# A nanobody interface with an Actinopolyspora zinc-finger protein

The starting design is a 118-residue nanobody (VHH) that rests against a zinc-finger domain-containing protein from Actinopolyspora, using its three CDR loops and one face of its framework.

Target sequence: MPHPFVWVPGGGARHASKDRVPPPSVEFPEGTVVSTLCGAEVSAEVDEVSWLWRTCRECDERTREIVGLEPLSEIERRVGRSDRDQ

Starting binder: EVQLVESGGGLVQPGGSLRLSCAASGFAFSEDYMSWVRQAPGKGLEWIGRIDDGGSTGYNPSLQSLVTISRDNSKNTLYLQMNSLRAEDTATYYCAREDPFFGGFDYWGQGTTVTVSS

Folding the sequences together gives this model.
Amino acid sequence: MPHPFVWVPGGGARHASKDRVPPPSVEFPEGTVVSTLCGAEVSAEVDEVSWLWRTCRECDERTREIVGLEPLSEIERRVGRSDRDQ
Amino acid sequence: EVQLVESGGGLVQPGGSLRLSCAASGFAFSEDYMSWVRQAPGKGLEWIGRIDDGGSTGYNPSLQSLVTISRDNSKNTLYLQMNSLRAEDTATYYCAREDPFFGGFDYWGQGTTVTVSS
């Protein structure tokens, strides 16, 4: 199912955005300034390695709200950790 | 210890379909994000997509019409369904764990090889 947002790597992380990808592309052209759900503006990357960057935590939380998932912050509080330990 | 083991690779004809599996052990699979990544011979790594702990997926836009990621938490198994395969989909396919709290991929499987050839 399509989501009302898309993922975009930029600035060292994968971010989520509600900006429209310009047709006919399926992704933002390199260098496009994209407004993200975390409030940052990032320059879109197209290099394949950038998709392996970490997920921006705030964008992840915003997308979880949109799709109806429990916030990561509540999961952390319930399991009693702010710093993951094995 | 965390272990990820991919399977289901092999030779498939162009236009065919294939489902890969990733068996996970040594961690709370249902609580972590999982990704599929591939590497064609002589090429760099290409992220395919991810699935979060609630089953919501995100895909590399260039591949999203070809692939579907799913998970079965009762079997600690991640799946990649691939359709309409072409020669350029020949690659080693890896599953990787993403820790949603610290980010990034911290554990990788050894990979399973898919060859698309007539």
């Amino acid at each position: 199912m399509p989501h009302p947002f898309v993922w975009v790597p930029g600035g060292g992380a994968r971010h989520a955005s509600k900006d429209r990808v310009p047709p006919p592309s399926v992704e933002f052209p390199e260098g496009t300034v994209v407004s993200t759900l975390c409030g940052a503006e990032v320059s879109a990357e197209v290099d394949e390695v950038s998709w392996l960057w970490r997920t921006c935590r705030e964008c992840d939380e915003r997308t979880r709200e949109i799709v109806g998932l429990e916030p990561l912050s509540e999961i952390e509080r319930r399991v009693g950790r702010s710093d993951r330990d094995q | 210890e965390v272990q990820l083991v991919e399977s289901g690779g092999g030779l498939v004809q162009p236009g065919g379909s294939l489902r890969l599996s990733c068996a996970a052990s040594g961690f709370a699979f249902s609580e972590d994000y999982m990704s599929w990544v591939r590497q064609a011979p002589g090429k760099g790594l290409e992220w395919i997509g991810r699935i979060d702990d609630g089953g919501s997926t995100g895909y590399n836009p260039s591949l999203q019409s070809l692939v579907t990621i799913s998970r079965d938490n009762s079997k600690n198994t991640l799946y990649l369904q691939m359709n309409s395969l072409r020669a350029e989909d020949t690659a080693t396919y890896y599953c990787a764990r993403e820790d949603p709290f610290f980010g990034g991929f911290d554990y990788w499987g050894q990979g399973t090889t898919v060859t698309v050839s007539s």

All structures and outcomes here are computed predictions, untested by experiment. Numbering runs sequentially along each chain and follows no antibody scheme. Target residues are marked as such, and all others belong to the binder.

Framework residues V37, L45 and W47 gather around target L52, joined by F105 of CDR3. Y33 in CDR1 hydrogen-bonds to target D60 and R64, while salt bridges link D53 in CDR2 to target R64 and E98 in CDR3 to target R14. F101 lies against target L72, I75, E76 and R84. Each variant is compared with the reference, the best design so far, beginning with this one.

## The polar center and the target's C-terminal region

Incorporating R50→G in CDR2 is predicted to leave affinity about the same. The arginine lies against target W7, hydrogen-bonds to target T55 and pairs with target D60, but also sits near the positive target R14. Its favorable and unfavorable contacts may roughly cancel, although the glycine variant cannot be placed reliably. R50 stays.

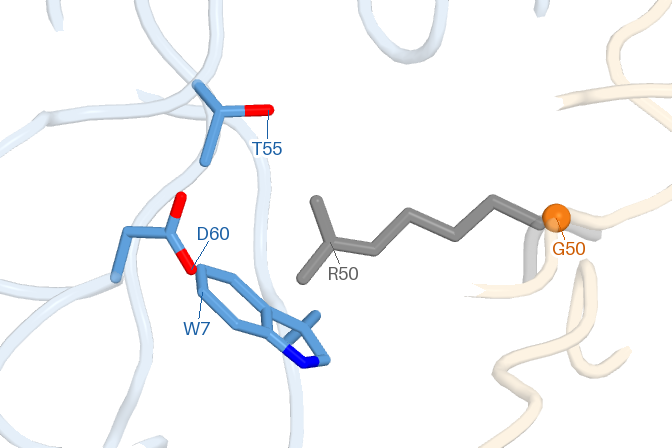
R50→G beside target W7, T55 and D60, with the old side chain in gray, the new in orange and target residues in blue. In every panel, a dashed line is a polar contact in that particular model; the text goes by what most predictions agree on, which may be fewer bonds.

Carrying F102→M in CDR3, the binder is expected to bind about as well as the reference. The phenylalanine has no steady partner, and methionine only grazes target R54, while P100 loses contact with target L72. This side chain appears to contribute little, and the mutation is not kept.

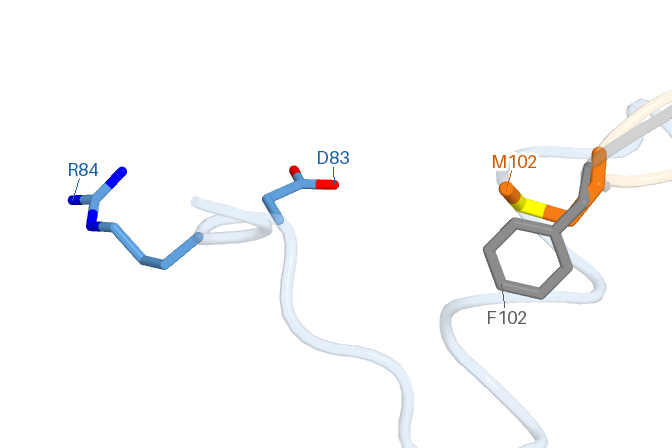
F102→M, shown with target D83 and R84.

As a result of D32→Y in CDR1, predicted affinity increases. A salt bridge to target R84 gives way to a ring resting on target V79, and E31 gains a salt bridge to target R78. Elsewhere, R50, D99 and P100 lose contact with target W7, R84 and L72, respectively, and D53 comes near target E70. Covering a hydrophobic side chain on a helix may be worth more than ion pairs near the chain's end. This variant becomes the reference.

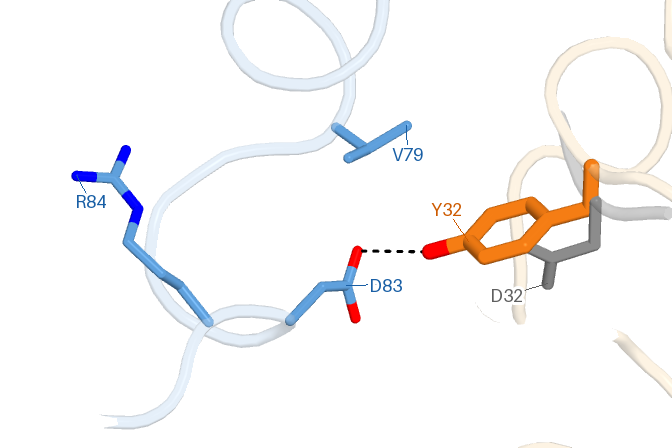
D32→Y, shown with target V79, D83 and R84.

When F101→I is modeled in CDR3, the complex is essentially unaffected. In the current reference the phenylalanine touches target E76 and V79, whereas isoleucine touches target L72 and E76. A smaller hydrophobic side chain seems able to serve on this helix, but brings no advantage, so F101 remains.

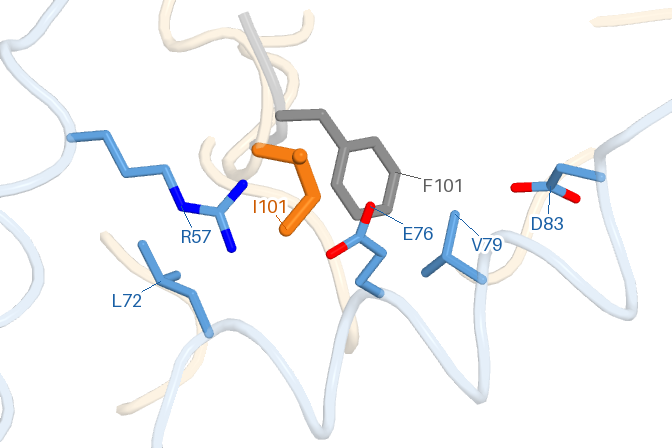
F101→I among target L72, E76 and V79.

In comparison to the reference, the binder carrying D53→T shows a predicted loss of affinity. Threonine cannot reproduce the salt bridge to target R64, and its own placement is uncertain. The bridge probably outweighs any repulsion between the aspartate and target E70.

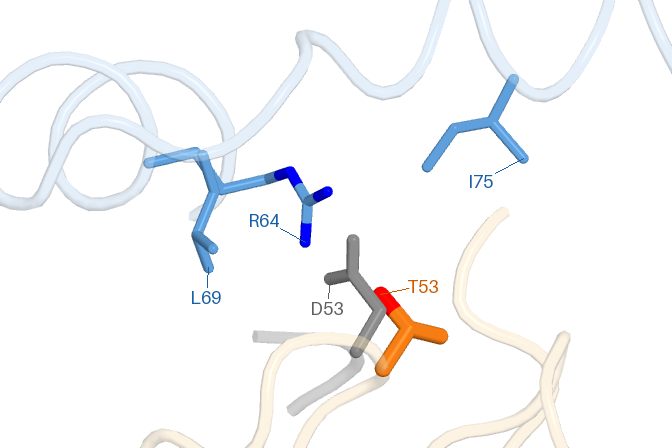
D53→T, shown with target R64, L69 and I75.

Incorporating R50→Q is not expected to alter affinity appreciably. Glutamine gives up the bonds to target T55 and D60, but replaces the like-charge approach to target R14 with a hydrogen bond. As with glycine, the result suggests that arginine offers little net benefit here. The reference is unchanged.

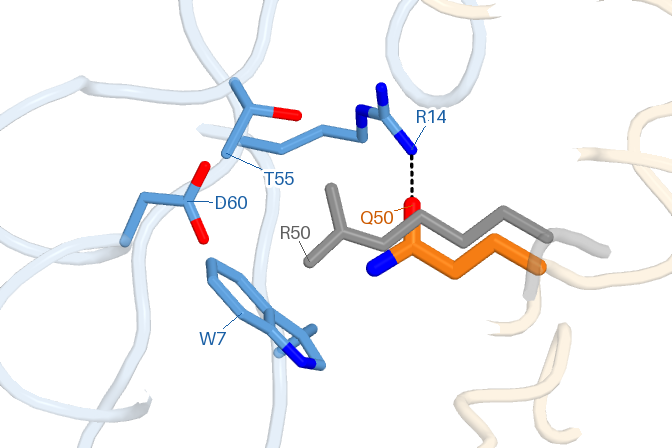
R50→Q among target W7, R14, T55 and D60.

## The CDR3 backbone and the edge of CDR2

Carrying D53→E and G103→L, the binder forms a modeled interaction far weaker than that of the reference. In the reference, D53 pairs with target R64, and the backbone of G103 hydrogen-bonds to the backbone of target T55. Glutamate keeps the charge but lengthens the reach, while leucine adds bulk where the chains meet. Neither has a dependable placement, and their effects cannot be separated.

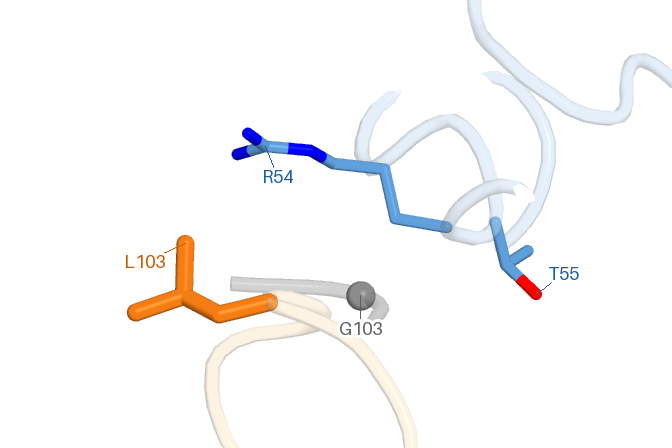
G103→L beside target R54 and T55.

As a result of G103→W alone, computed affinity falls sharply. Having no side chain, glycine allows close backbone approaches and conformations that other residues disfavor. Tryptophan plausibly obstructs the approach to target T55, though the variant's structure is too uncertain to show this.

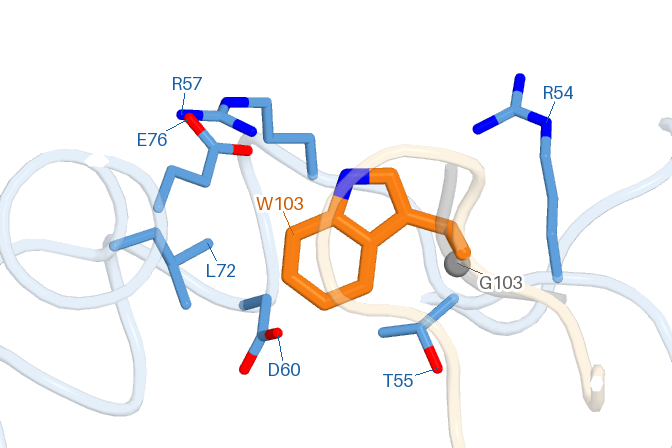
G103→W, shown with target R54, T55, R57 and D60.

When S56→N in CDR2 and G104→H in CDR3 are modeled together, the complex is stabilized. Serine's hydrogen bond to target H3 is replaced by asparagine lying against target H3 and V67. Histidine rests on target R54, which glycine only brushed, and E46 ceases to pack against target E48. Broader surface contact may explain the gain, but neither mutation can be credited alone. Both enter the reference.

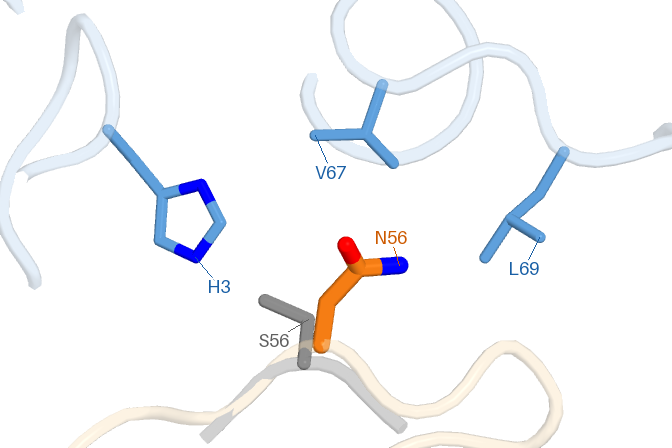
S56→N beside target H3, V67 and L69.

In comparison to this reference, the binder carrying F101→W and G103→P shows a large predicted loss of affinity. The mutations alter both the ring on target I75 and E76 and the backbone at target T55, and no reliable arrangement emerges. Proline restricts the backbone and lacks an amide hydrogen, so the result fits a need for glycine at 103, although the tryptophan may also contribute.

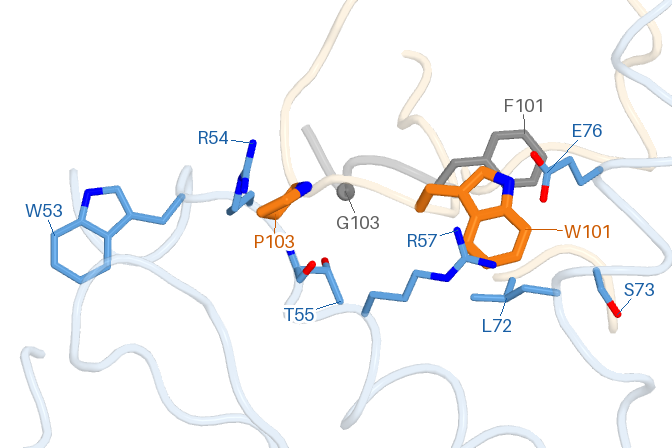
F101→W and G103→P laid onto the earlier design's pose, with target R54, T55, L72 and E76.

Incorporating R97→Y at the base of CDR3 is predicted to reduce affinity greatly. The contacts do not explain this, since arginine has no steady target partner and tyrosine's position is unresolved. R97 may instead support the shape of the loop.

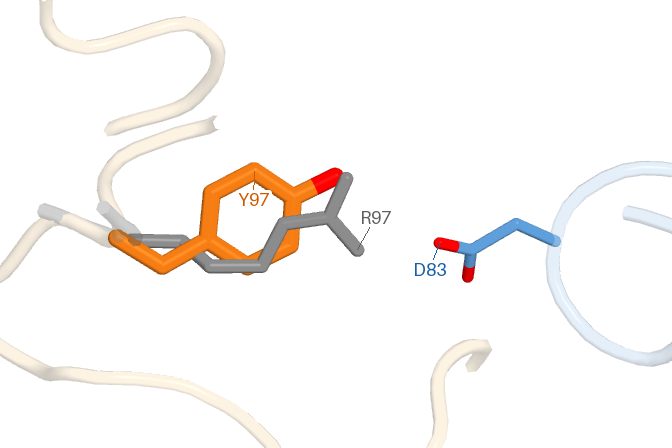
R97→Y laid onto the earlier design's pose, with target D83.

## CDR1 and CDR3 against the target helices

Carrying E31→N and Y33→W, the binder is expected to bind far more weakly than the reference. Asparagine still touches target V79, but reduces the salt bridge with target R78 to a hydrogen bond. Tryptophan lies against target D60, R64 and L72 without reproducing tyrosine's hydrogen bonds. Extra bulk seems a poor exchange for these polar interactions, though either mutation could be responsible.

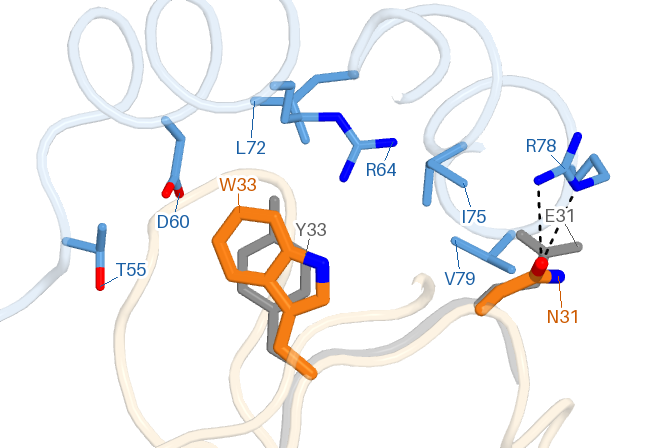
E31→N and Y33→W, shown with target D60, R64, L72, R78 and V79.

As a result of F101→Y, predicted affinity decreases. The ring keeps contact with target E76 but leaves target I75 for target R57 and R81, and E46 again packs against target E48. Since isoleucine is tolerated, a reasonable inference is that the added hydroxyl draws the side chain away from a useful hydrophobic patch.

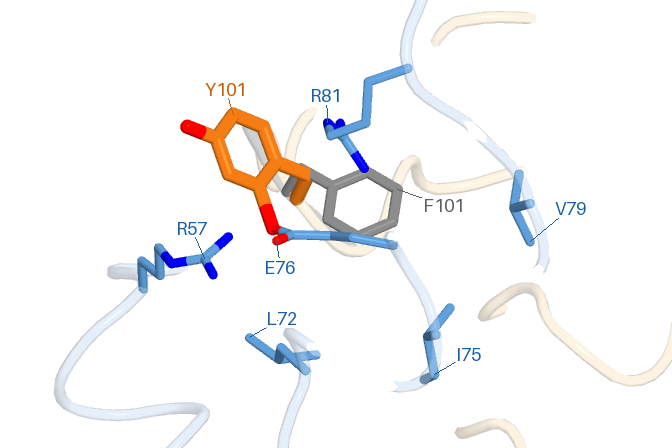
F101→Y among target R57, I75, E76 and R81.

When E31→D is modeled, the complex is about as stable as before. The shorter acid keeps the salt bridge to target R78 and touches target I75 and V79, while N56 loses contact with target H3. Either acid appears to suit this position, and E31 is retained.

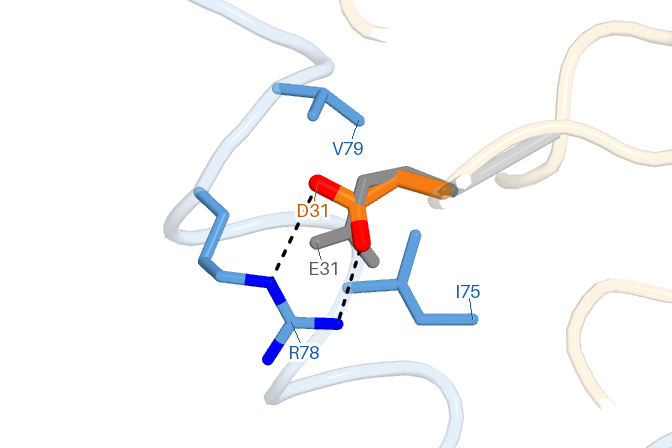
E31→D beside target I75, R78 and V79.

## CDR2 and the neighboring polar center

In comparison to the reference, the binder carrying D52→G shows a steep loss of computed affinity. The aspartate only skims target L69, and the glycine variant has no trustworthy placement, so direct contacts offer little explanation. Glycine may leave CDR2 too flexible to present neighbors such as D53.

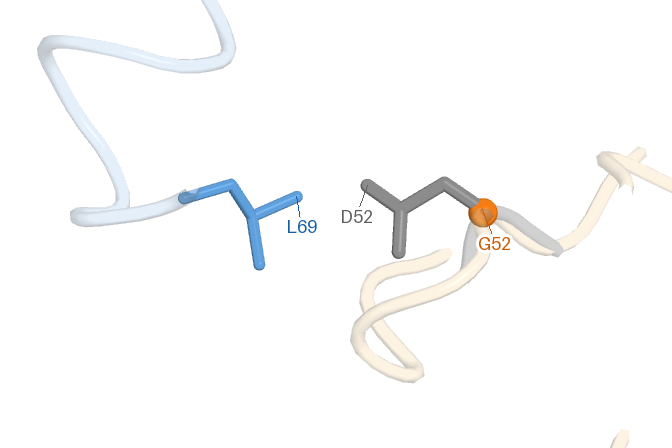
D52→G laid onto the earlier design's pose, with target L69.

Incorporating G58→N is predicted to boost affinity greatly. Glycine makes no steady contact, whereas asparagine lies against target W7, on a strand. N60 also gains a hydrogen bond to target E48, although R50 loses its bridge to target D60 and N56 its contact with target H3. The new side chain probably covers available aromatic surface and may also stiffen the loop. This variant becomes the reference.

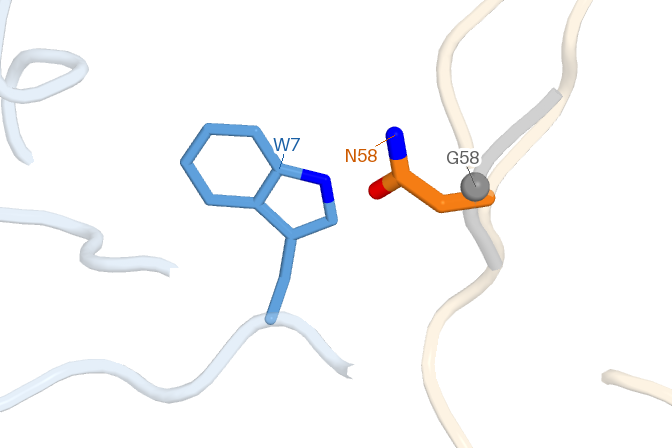
G58→N beside target W7.

Carrying D52→F, the binder forms a modeled interaction that roughly matches that of the reference. Phenylalanine reaches target W7, E31 picks up target I75, and D53 is no longer close to target E70, but N60 loses its hydrogen bond to target E48. Set beside the glycine result, this suggests that position 52 needs a side chain more than a negative charge. D52 stays.

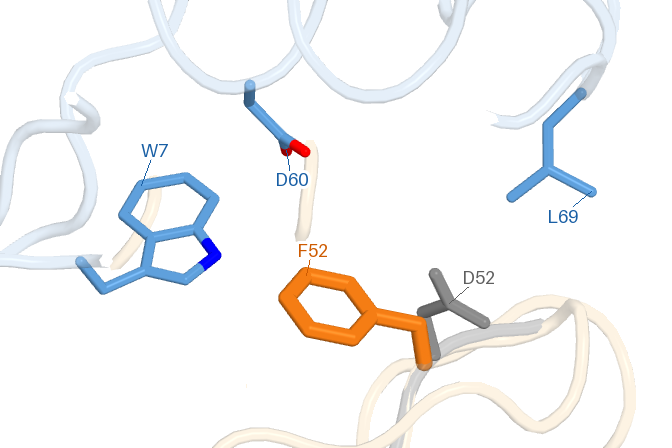
D52→F, shown with target W7, D60 and L69.

As a result of Y33→L and E98→D, expected affinity drops sharply. Leucine loses the hydrogen bonds to target D60 and R64, and the shortened acid no longer engages target R14 or T55. The binder shifts, separating V37 and F105 from target L52 and N60 from target E48. The polar center may therefore set the overall pose, although the share of each mutation is unknown.

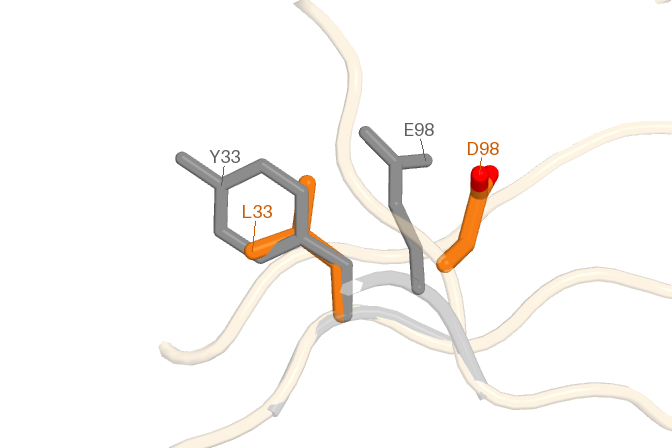
Y33→L and E98→D, with the old binder laid onto the new pose and no target residue close enough to draw.

When N58→D is modeled, the stability of the complex changes little. The similarly sized aspartate still lies against target W7 and also hydrogen-bonds to it. R50 regains its bridge to target D60, and T57 makes a backbone hydrogen bond with target H3. These additions bring no clear gain, suggesting that shape matters more than charge here, and N58 is kept.

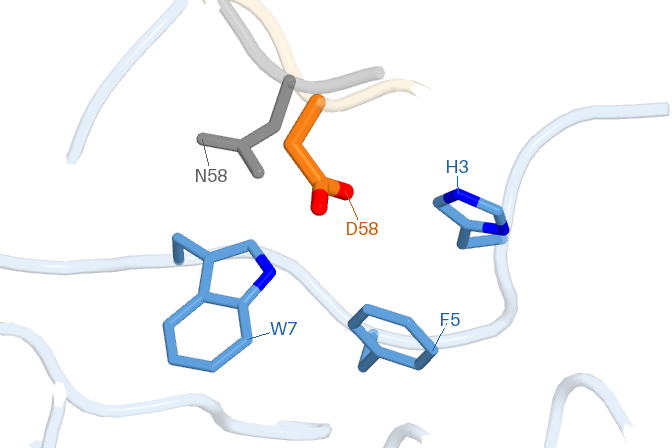
N58→D beside target H3, F5 and W7.

## The interface as a whole

The best design carries D32→Y, S56→N, G58→N and G104→H, and is predicted to bind far better than the start, with a confidently modeled interface.

Its sequence is: EVQLVESGGGLVQPGGSLRLSCAASGFAFSEYYMSWVRQAPGKGLEWIGRIDDGGNTNYNPSLQSLVTISRDNSKNTLYLQMNSLRAEDTATYYCAREDPFFGHFDYWGQGTTVTVSS

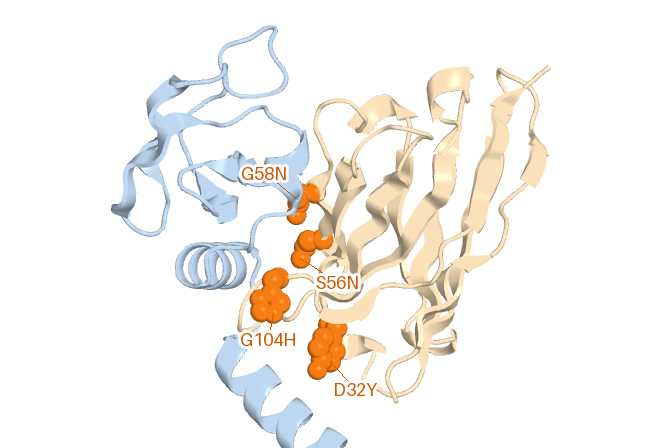
The whole final complex, with the target in pale blue, the binder in pale orange and side chains that differ from the start as orange spheres.

The predictions favor a binder that preserves the polar center: an aspartate at 53 for target R64, and glycine at 103 for the backbone approach to target T55. They also appear to favor Y33 at target D60 and R64 and E98 at target R14, though these were changed only alongside other mutations. The hydrophobic cluster of V37, L45, W47 and F105 around target L52 persists in the best design but was never varied.

Around this center, the models favor tyrosine at 32 over target V79, asparagine or aspartate at 58 against target W7, and a nonpolar side chain at 101. N56 and H104 help as a pair, and either acid at 31 can reach target R78. Positions 50 and 102 tolerate the replacements tried.

The predictions argue against bulk at 103, threonine at 53, tyrosine at 101, glycine at 52 and tyrosine at 97. Positions 52 and 97 show that a residue with almost no target contact can still matter greatly to predicted binding.